Interviewer: The target is a resolvase/invertase-type recombinase catalytic domain-containing protein from Nocardia, with this sequence: MRRRPAAVGYLRRDVSGARQQWDEVLIRSLAQRFGYDLAKTVVFGAETEDVIGRLATVARRLETDAVIVPSTAHFGGDVPDELVQVCDVITVSPENTYARRASSPFADGA

The starting minibinder is: GGPENAVHFPYPADVSRAELERRAAEKKAEVRRRVAAILRAEGVPPADRAVELRYRILDLGDRWRIRVYVRLPSGRPLELNN

Co-folded model of the target and the binder:
Amino acid sequence: MRRRPAAVGYLRRDVSGARQQWDEVLIRSLAQRFGYDLAKTVVFGAETEDVIGRLATVARRLETDAVIVPSTAHFGGDVPDELVQVCDVITVSPENTYARRASSPFADGA
Amino acid sequence: GGPENAVHFPYPADVSRAELERRAAEKKAEVRRRVAAILRAEGVPPADRAVELRYRILDLGDRWRIRVYVRLPSGRPLELNN
């Protein structure tokens, strides 16, 4: 029997700004509603290089099922392909799930 | 193509498998209707509204999750507002 799926929260402090604490609350709230075990929320600043690569590394290390993020603005507007190869990506506002590529039920892949 | 969208529907652990299958079919139809409304609102030509939907029933231990996947012919993701 599978245990609860694991999640990692993510945000850029420079994108959240004054709302950072609120964004962290929203991430935790979504994880609880969706039944995820939220391991932690990773916060990067504007100076951080290769945020997506570092986030993917964290997600792999923690065997993460989903990364939960306030919005795609924290990725610069689009959900990174590198990240969905590792796990689901779930945005809080608007609330969307972008499915992990390997979990796709569509047979032809193309 | 970009990432595919999914929509989640939770169910209590005590719901039977047969009921989950019935609920999955209903939710798949519901998601199809939502996608169709979005595409119409965006002005997508009818020929490009042929969406593919599949579902999976996932056992999370303390609950079930029905997960409906959506793929457009274009391969672009949608804002489904789960």

Designer: All structures and binding effects here are computed and would need testing by experiment.

Interviewer: The first trial changes the binder's H to F at position 8 and Y to E at position 69. What happens?

Designer: Predicted affinity decreases sharply. H8, on the binder's first strand, rests against target F34 and T97, while Y69, on the third, covers target A99, P105 and F106. The variant has no reliable placement. A charge probably suits that nonpolar patch poorly, but either mutation could be responsible.

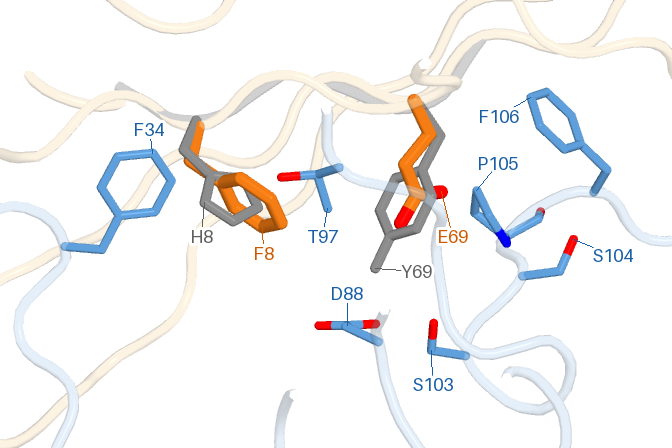
H to F at position 8 and Y to E at position 69, overlaid on the earlier pose, with old side chains gray, new ones orange and target residues, including F34, T97 and F106, blue. Dashes in these pictures mark polar contacts in a single prediction; the text follows the consensus of the predictions, so the two can differ.

Interviewer: What about V to R at position 70 with L to Y at position 80?

Designer: The pair is predicted to weaken binding greatly. Binder V70, on the third strand, only grazes target F106, and loop residue L80 makes a backbone hydrogen bond to target N96. The new contacts are uncertain, and the old ones don't explain so large a loss.

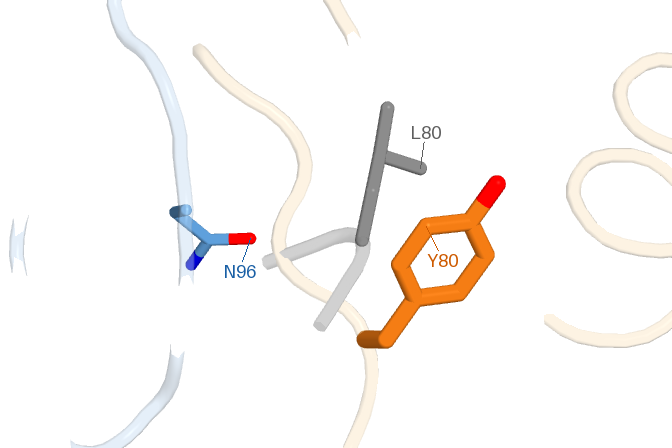
L to Y at position 80, overlaid on the earlier pose beside target N96.

Interviewer: And E to R at position 4 with L to V at position 60?

Designer: That variant is predicted to bind far more weakly. Both positions are in loops. Binder E4 pairs its backbone with target A99, hydrogen bonds to S104 and touches F106, while binder L60 meets target P5. Reversing the charge or shortening the leucine might disturb these contacts, though no dependable pose emerges.

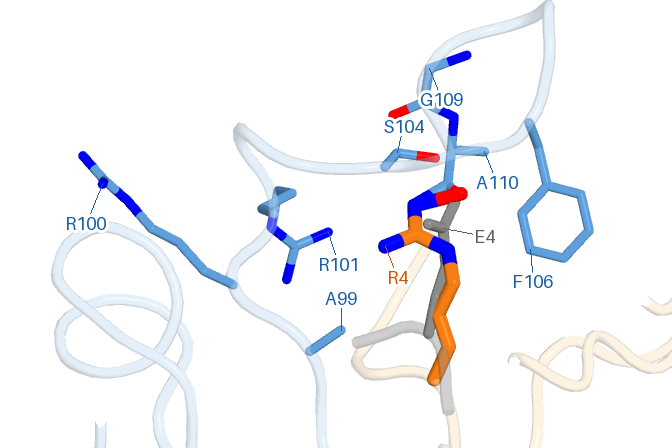
E to R at position 4, near target A99, R101, S104 and F106.

Interviewer: How does R to T at position 54 fare with V to N at position 70?

Designer: Together they are predicted to destabilize the complex severely. Binder R54, on the second strand, lies against target P105 and F106. Threonine may be too short to replace it, and asparagine favors strands less than valine does. With the variant's placement unresolved, both remain guesses.

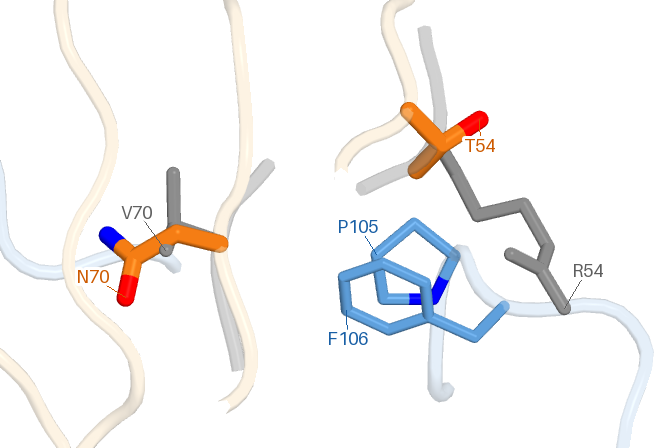
R to T at position 54 and V to N at position 70, with target P105 and F106.

Interviewer: What comes of D to A at position 59 and N to G at position 82?

Designer: Predicted affinity decreases. Binder position 59, on the second strand, only skims the target's N-terminus either way. The binder's terminal N82 holds target E95 through hydrogen bonds and packing, whereas glycine keeps no lasting contact. That loss plausibly outweighs a new contact between binder W64 and target M1.

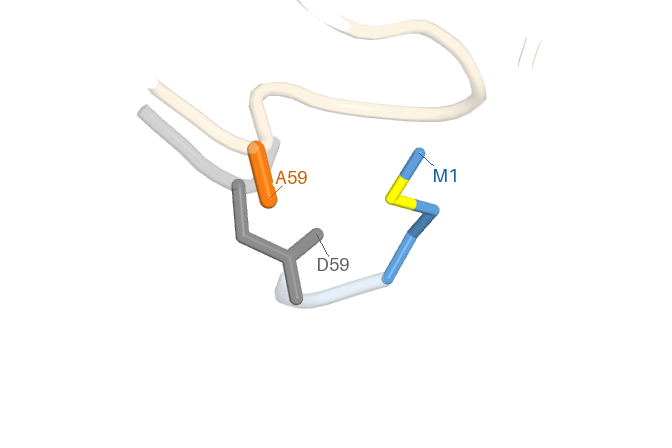
D to A at position 59, beside target M1.

Interviewer: Take E to Y at position 4 with E to F at position 79.

Designer: This variant is predicted to bind worse, and its pose is unclear. Binder E79, in a loop, just brushes target P94 and N96. Tyrosine may disrupt the bond from binder E4 to target S104, but both mutations trade an acid for a ring, and their effects can't be separated.

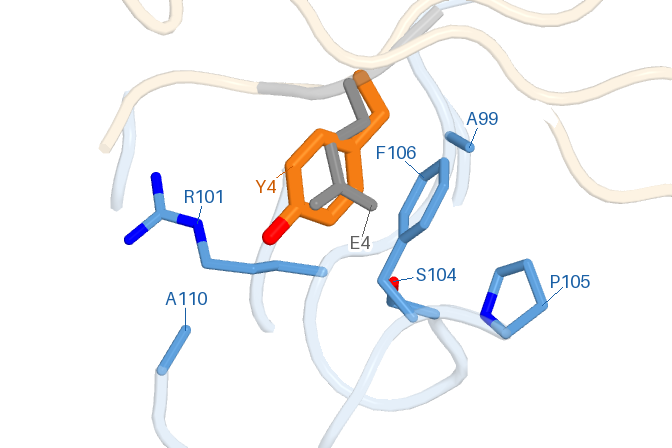
E to Y at position 4, with target A99, S104 and F106.

Interviewer: What does R to V at position 63 do alone?

Designer: It is predicted to weaken binding. Binder R63 sits near target R4, so removing a like charge might have been expected to help. That contact doesn't explain the result, and the variant cannot be placed reliably. Perhaps branched valine suits this loop poorly.

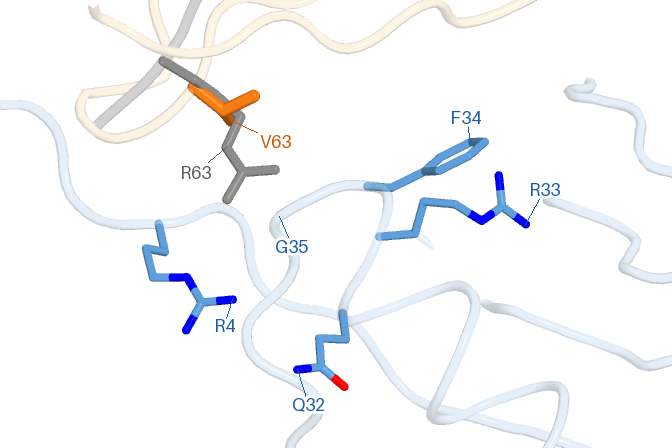
R to V at position 63, near target R4, R33 and F34.

Interviewer: And L to M at position 78?

Designer: Predicted affinity is essentially unchanged, so the starting design remains the parent sequence. This loop leucine lightly touches target N96 and Y98, and methionine grazes only N96. Exchanging similar nonpolar side chains at the fringe seems to matter little.

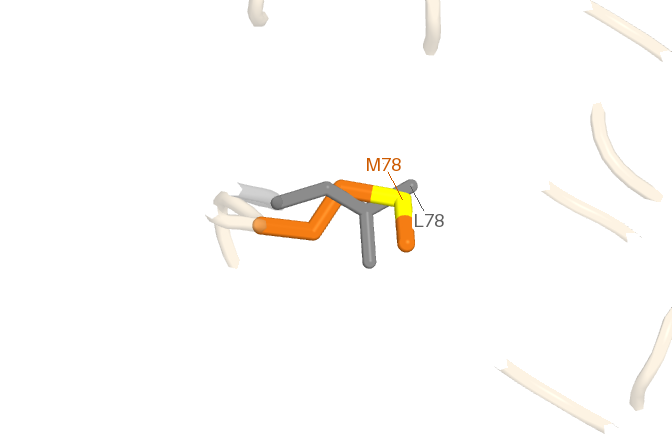
L to M at position 78, with no target residue close enough to draw.

Interviewer: What about R to Q at position 65 with V to A at position 70?

Designer: They are predicted to destabilize the complex. From the third strand, binder R65 hydrogen bonds to the target's F34 backbone and to Y36, and also leans on Y36. Glutamine may lack the reach, while alanine may support the strand less well. There is no trustworthy pose to settle it.

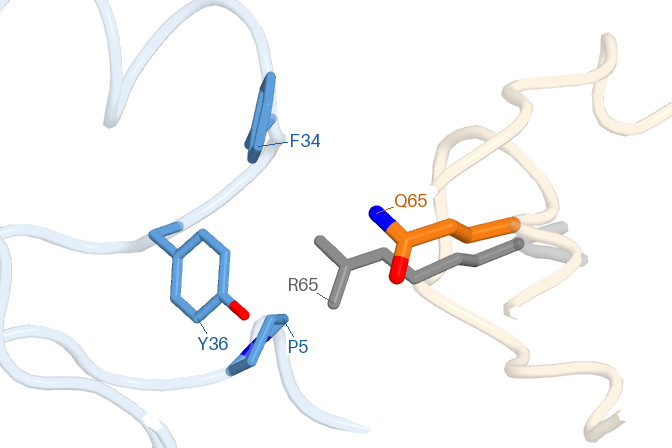
R to Q at position 65, with target P5, F34 and Y36.

Interviewer: How about E to W at position 79?

Designer: The variant is predicted to bind more weakly. Glutamate has only glancing contact with target P94 and N96, and the tryptophan's contacts are uncertain. Along with the earlier phenylalanine trial, this suggests that the loop prefers an acid to a bulky ring here.

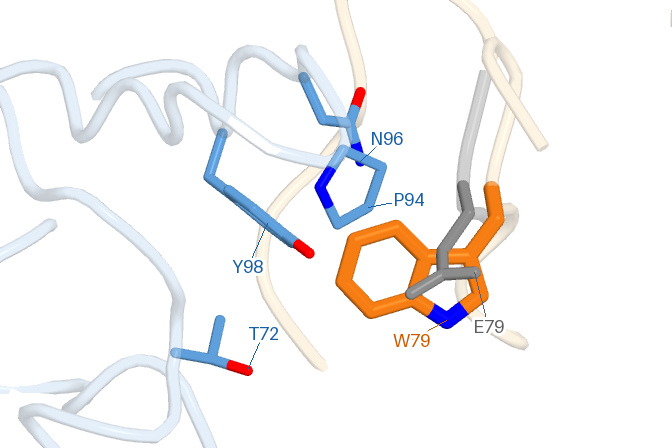
E to W at position 79, near target P94, N96 and Y98.

Interviewer: What follows from G to Q at position 1 and E to R at position 52?

Designer: Predicted affinity increases greatly, and this becomes the parent sequence. At the binder's tip, Q1 makes a backbone hydrogen bond to target R101, which glycine only brushed. Position 52, on the second strand, contacts target F106 before and after. Binder R54 gains a hydrogen bond to the target's P105 backbone, and binder Y69 bonds to target S103. The target's tail may be better seated, though neither mutation can take sole credit.

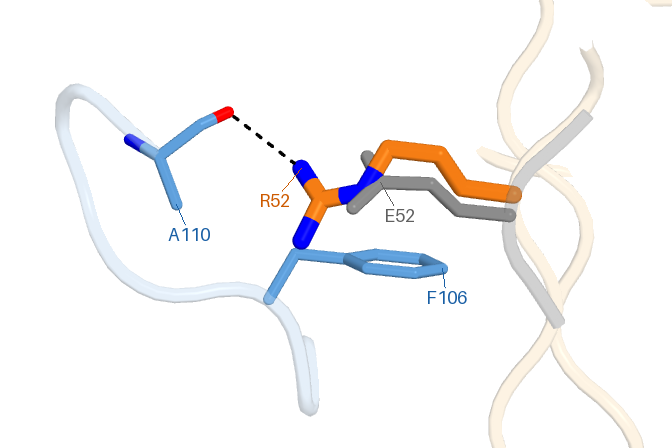
E to R at position 52, with target F106 and A110.

Interviewer: On that parent sequence, what does P to Y at position 3 do?

Designer: It is predicted to strengthen binding and is carried forward. The loop proline nestles against target V79, V84 and Y98. Tyrosine keeps the V79 and Y98 contacts and hydrogen bonds to the V79 backbone, so a ring with a polar tip seems to suit this patch. Elsewhere, binder N5 and L78 bond to target T97 and N96, and binder D62 forms a salt bridge with target R4, although the new bonds from binder Q1 and Y69 disappear.

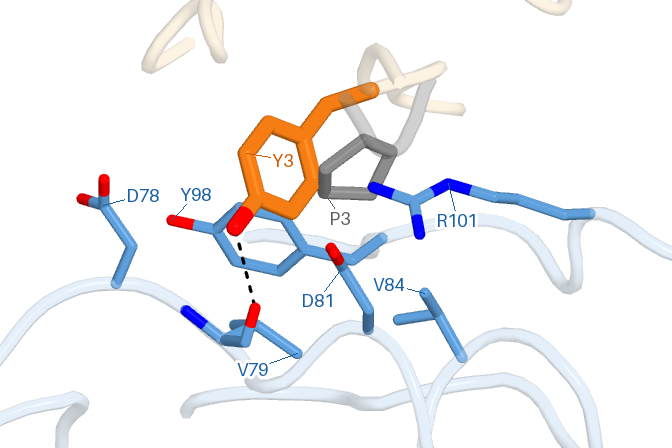
P to Y at position 3, near target V79, V84 and Y98.

Interviewer: And E to Y at position 4 combined with L to Y at position 80?

Designer: That combination is predicted to bind much worse, with no settled pose. In the parent sequence, binder E4 still engages target A99, S104 and F106, while binder L80 scarcely reaches target N96. Losing the glutamate is a plausible cause, but neither mutation has been tested alone.

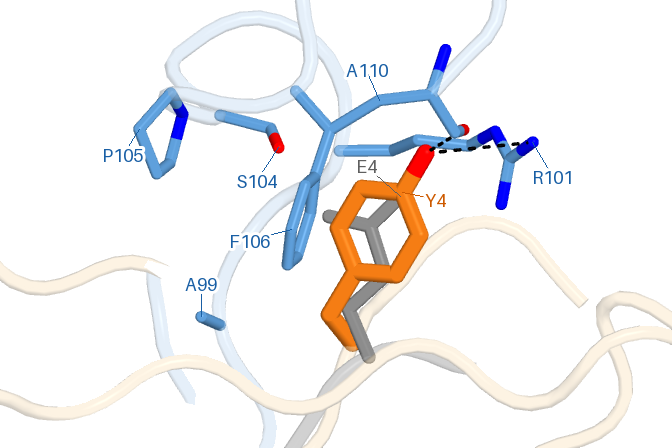
E to Y at position 4, beside target A99, S104 and F106.

Interviewer: What happens with K to Y at position 28 and L to V at position 78?

Designer: The variant is predicted to bind more tightly, and both mutations join the parent sequence. Helix position 28 has no persistent target contact before or after, and V78 loses the leucine's backbone bond to target N96. However, binder E79 shifts from target P94 to N96 and Y98, hydrogen bonding to Y98. The benefit may therefore be indirect, through a repositioned loop.

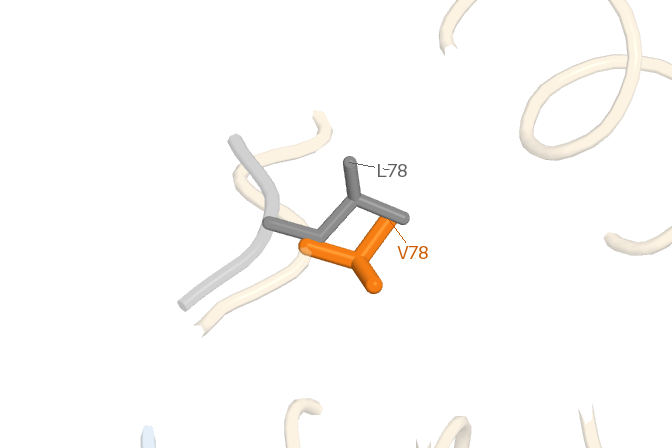
L to V at position 78, with no target residue near enough to show.

Interviewer: How about A to N at position 6 and A to Q at position 13?

Designer: Predicted affinity decreases steeply. Binder A6, on the first strand, pairs its backbone with target T97 and fits against it, while loop residue A13 has no stable target contact. Asparagine might crowd that pairing, although the new arrangement is too uncertain to tell.

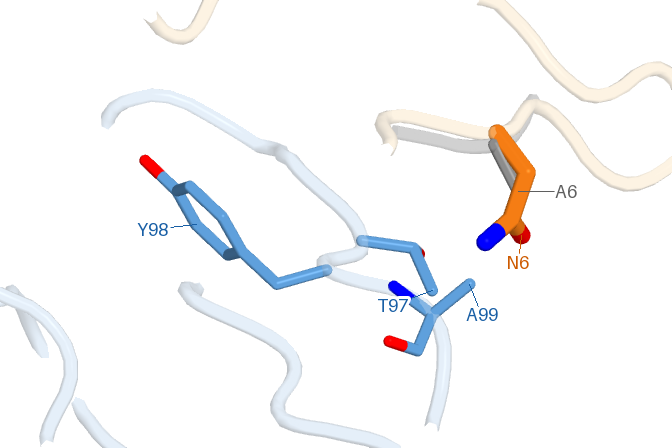
A to N at position 6, with target T97, Y98 and A99.

Interviewer: And N to L at position 5 with R to S at position 54?

Designer: These are predicted to destabilize the complex greatly. On the first strand, leucine keeps the contact with target Y98 but loses the asparagine's hydrogen bond to the T97 backbone. Serine still touches target P105 and F106, though it offers less surface. Binder Q1, H8 and E79 also lose packing against target R101, F34 and N96, and gains elsewhere apparently don't compensate. Either mutation could contribute.

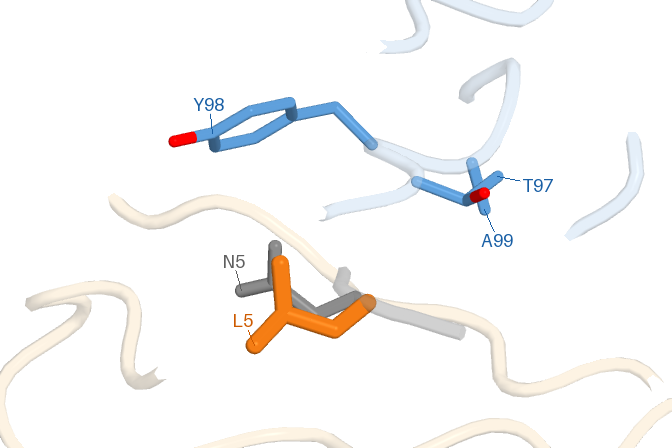
N to L at position 5, beside target T97, Y98 and A99.

Interviewer: What about Y to W at position 3 with R to K at position 52?

Designer: The pair is predicted to weaken binding. Tryptophan contacts target V79, V84 and R101 but loses the bond to the V79 backbone, while lysine still meets target F106. Binder V78 gains a backbone bond to target N96, but binder E79 lets go of N96 and Y98. The missing tyrosine hydroxyl may matter, though this trial doesn't isolate it.

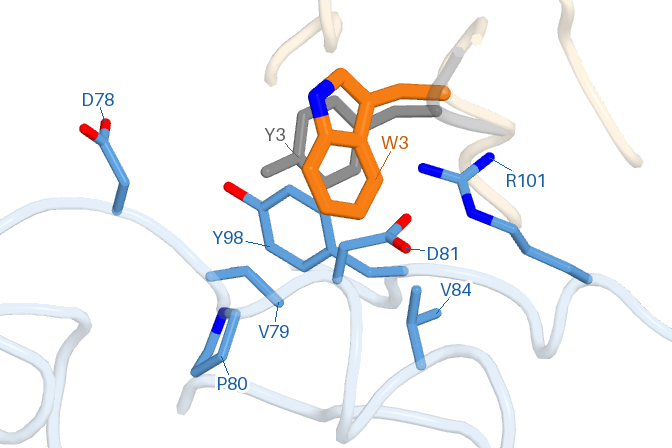
Y to W at position 3, near target V79, V84 and R101.

Interviewer: Which design comes out best overall?

Designer: The one carrying Q1, Y3, Y28, R52 and V78, which is predicted to bind far better than the start: QGYENAVHFPYPADVSRAELERRAAEKYAEVRRRVAAILRAEGVPPADRAVRLRYRILDLGDRWRIRVYVRLPSGRPVELNN

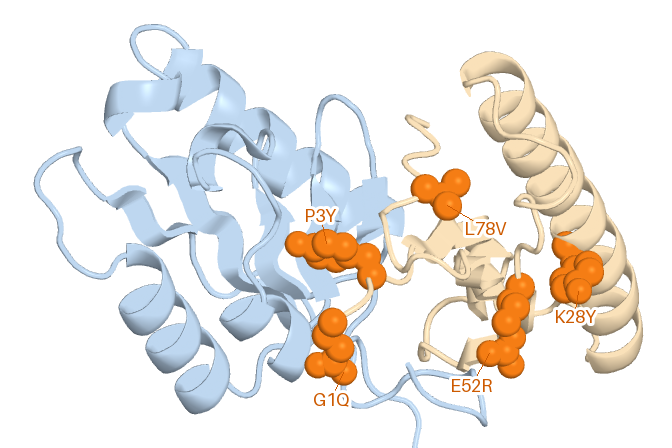
The whole final complex, with the target pale blue, the binder pale orange and side chains that differ from the start as orange spheres.

Interviewer: So what does this target want from a binder?

Designer: The predictions favor backbone pairing with target T97 and A99, using a small A6, with E4 and N5 supplying further hydrogen bonds. Tyrosine at binder position 3, combining packing with a bond to target V79, has the clearest individual support. Q1 with R52, and Y28 with V78, are supported only as pairs.

Around target P105 and F106, the modelled interface uses the binder's aromatic Y69 and long arginines at 52, 54, 56 and 71. Binder R65 bonds to target F34 and Y36, binder D62 and R67 form salt bridges with target R4 and D88, and the binder's polar E79 and N82 hold target Y98 and E95.

The predictions disfavor valine at binder position 63 and tryptophan at 79. Less certainly, because those mutations came in pairs, they argue against replacing E4 or V70, shortening R54 or R65, enlarging A6, putting an acid at 69, or removing the hydrogen-bonding side chains of N5 and N82.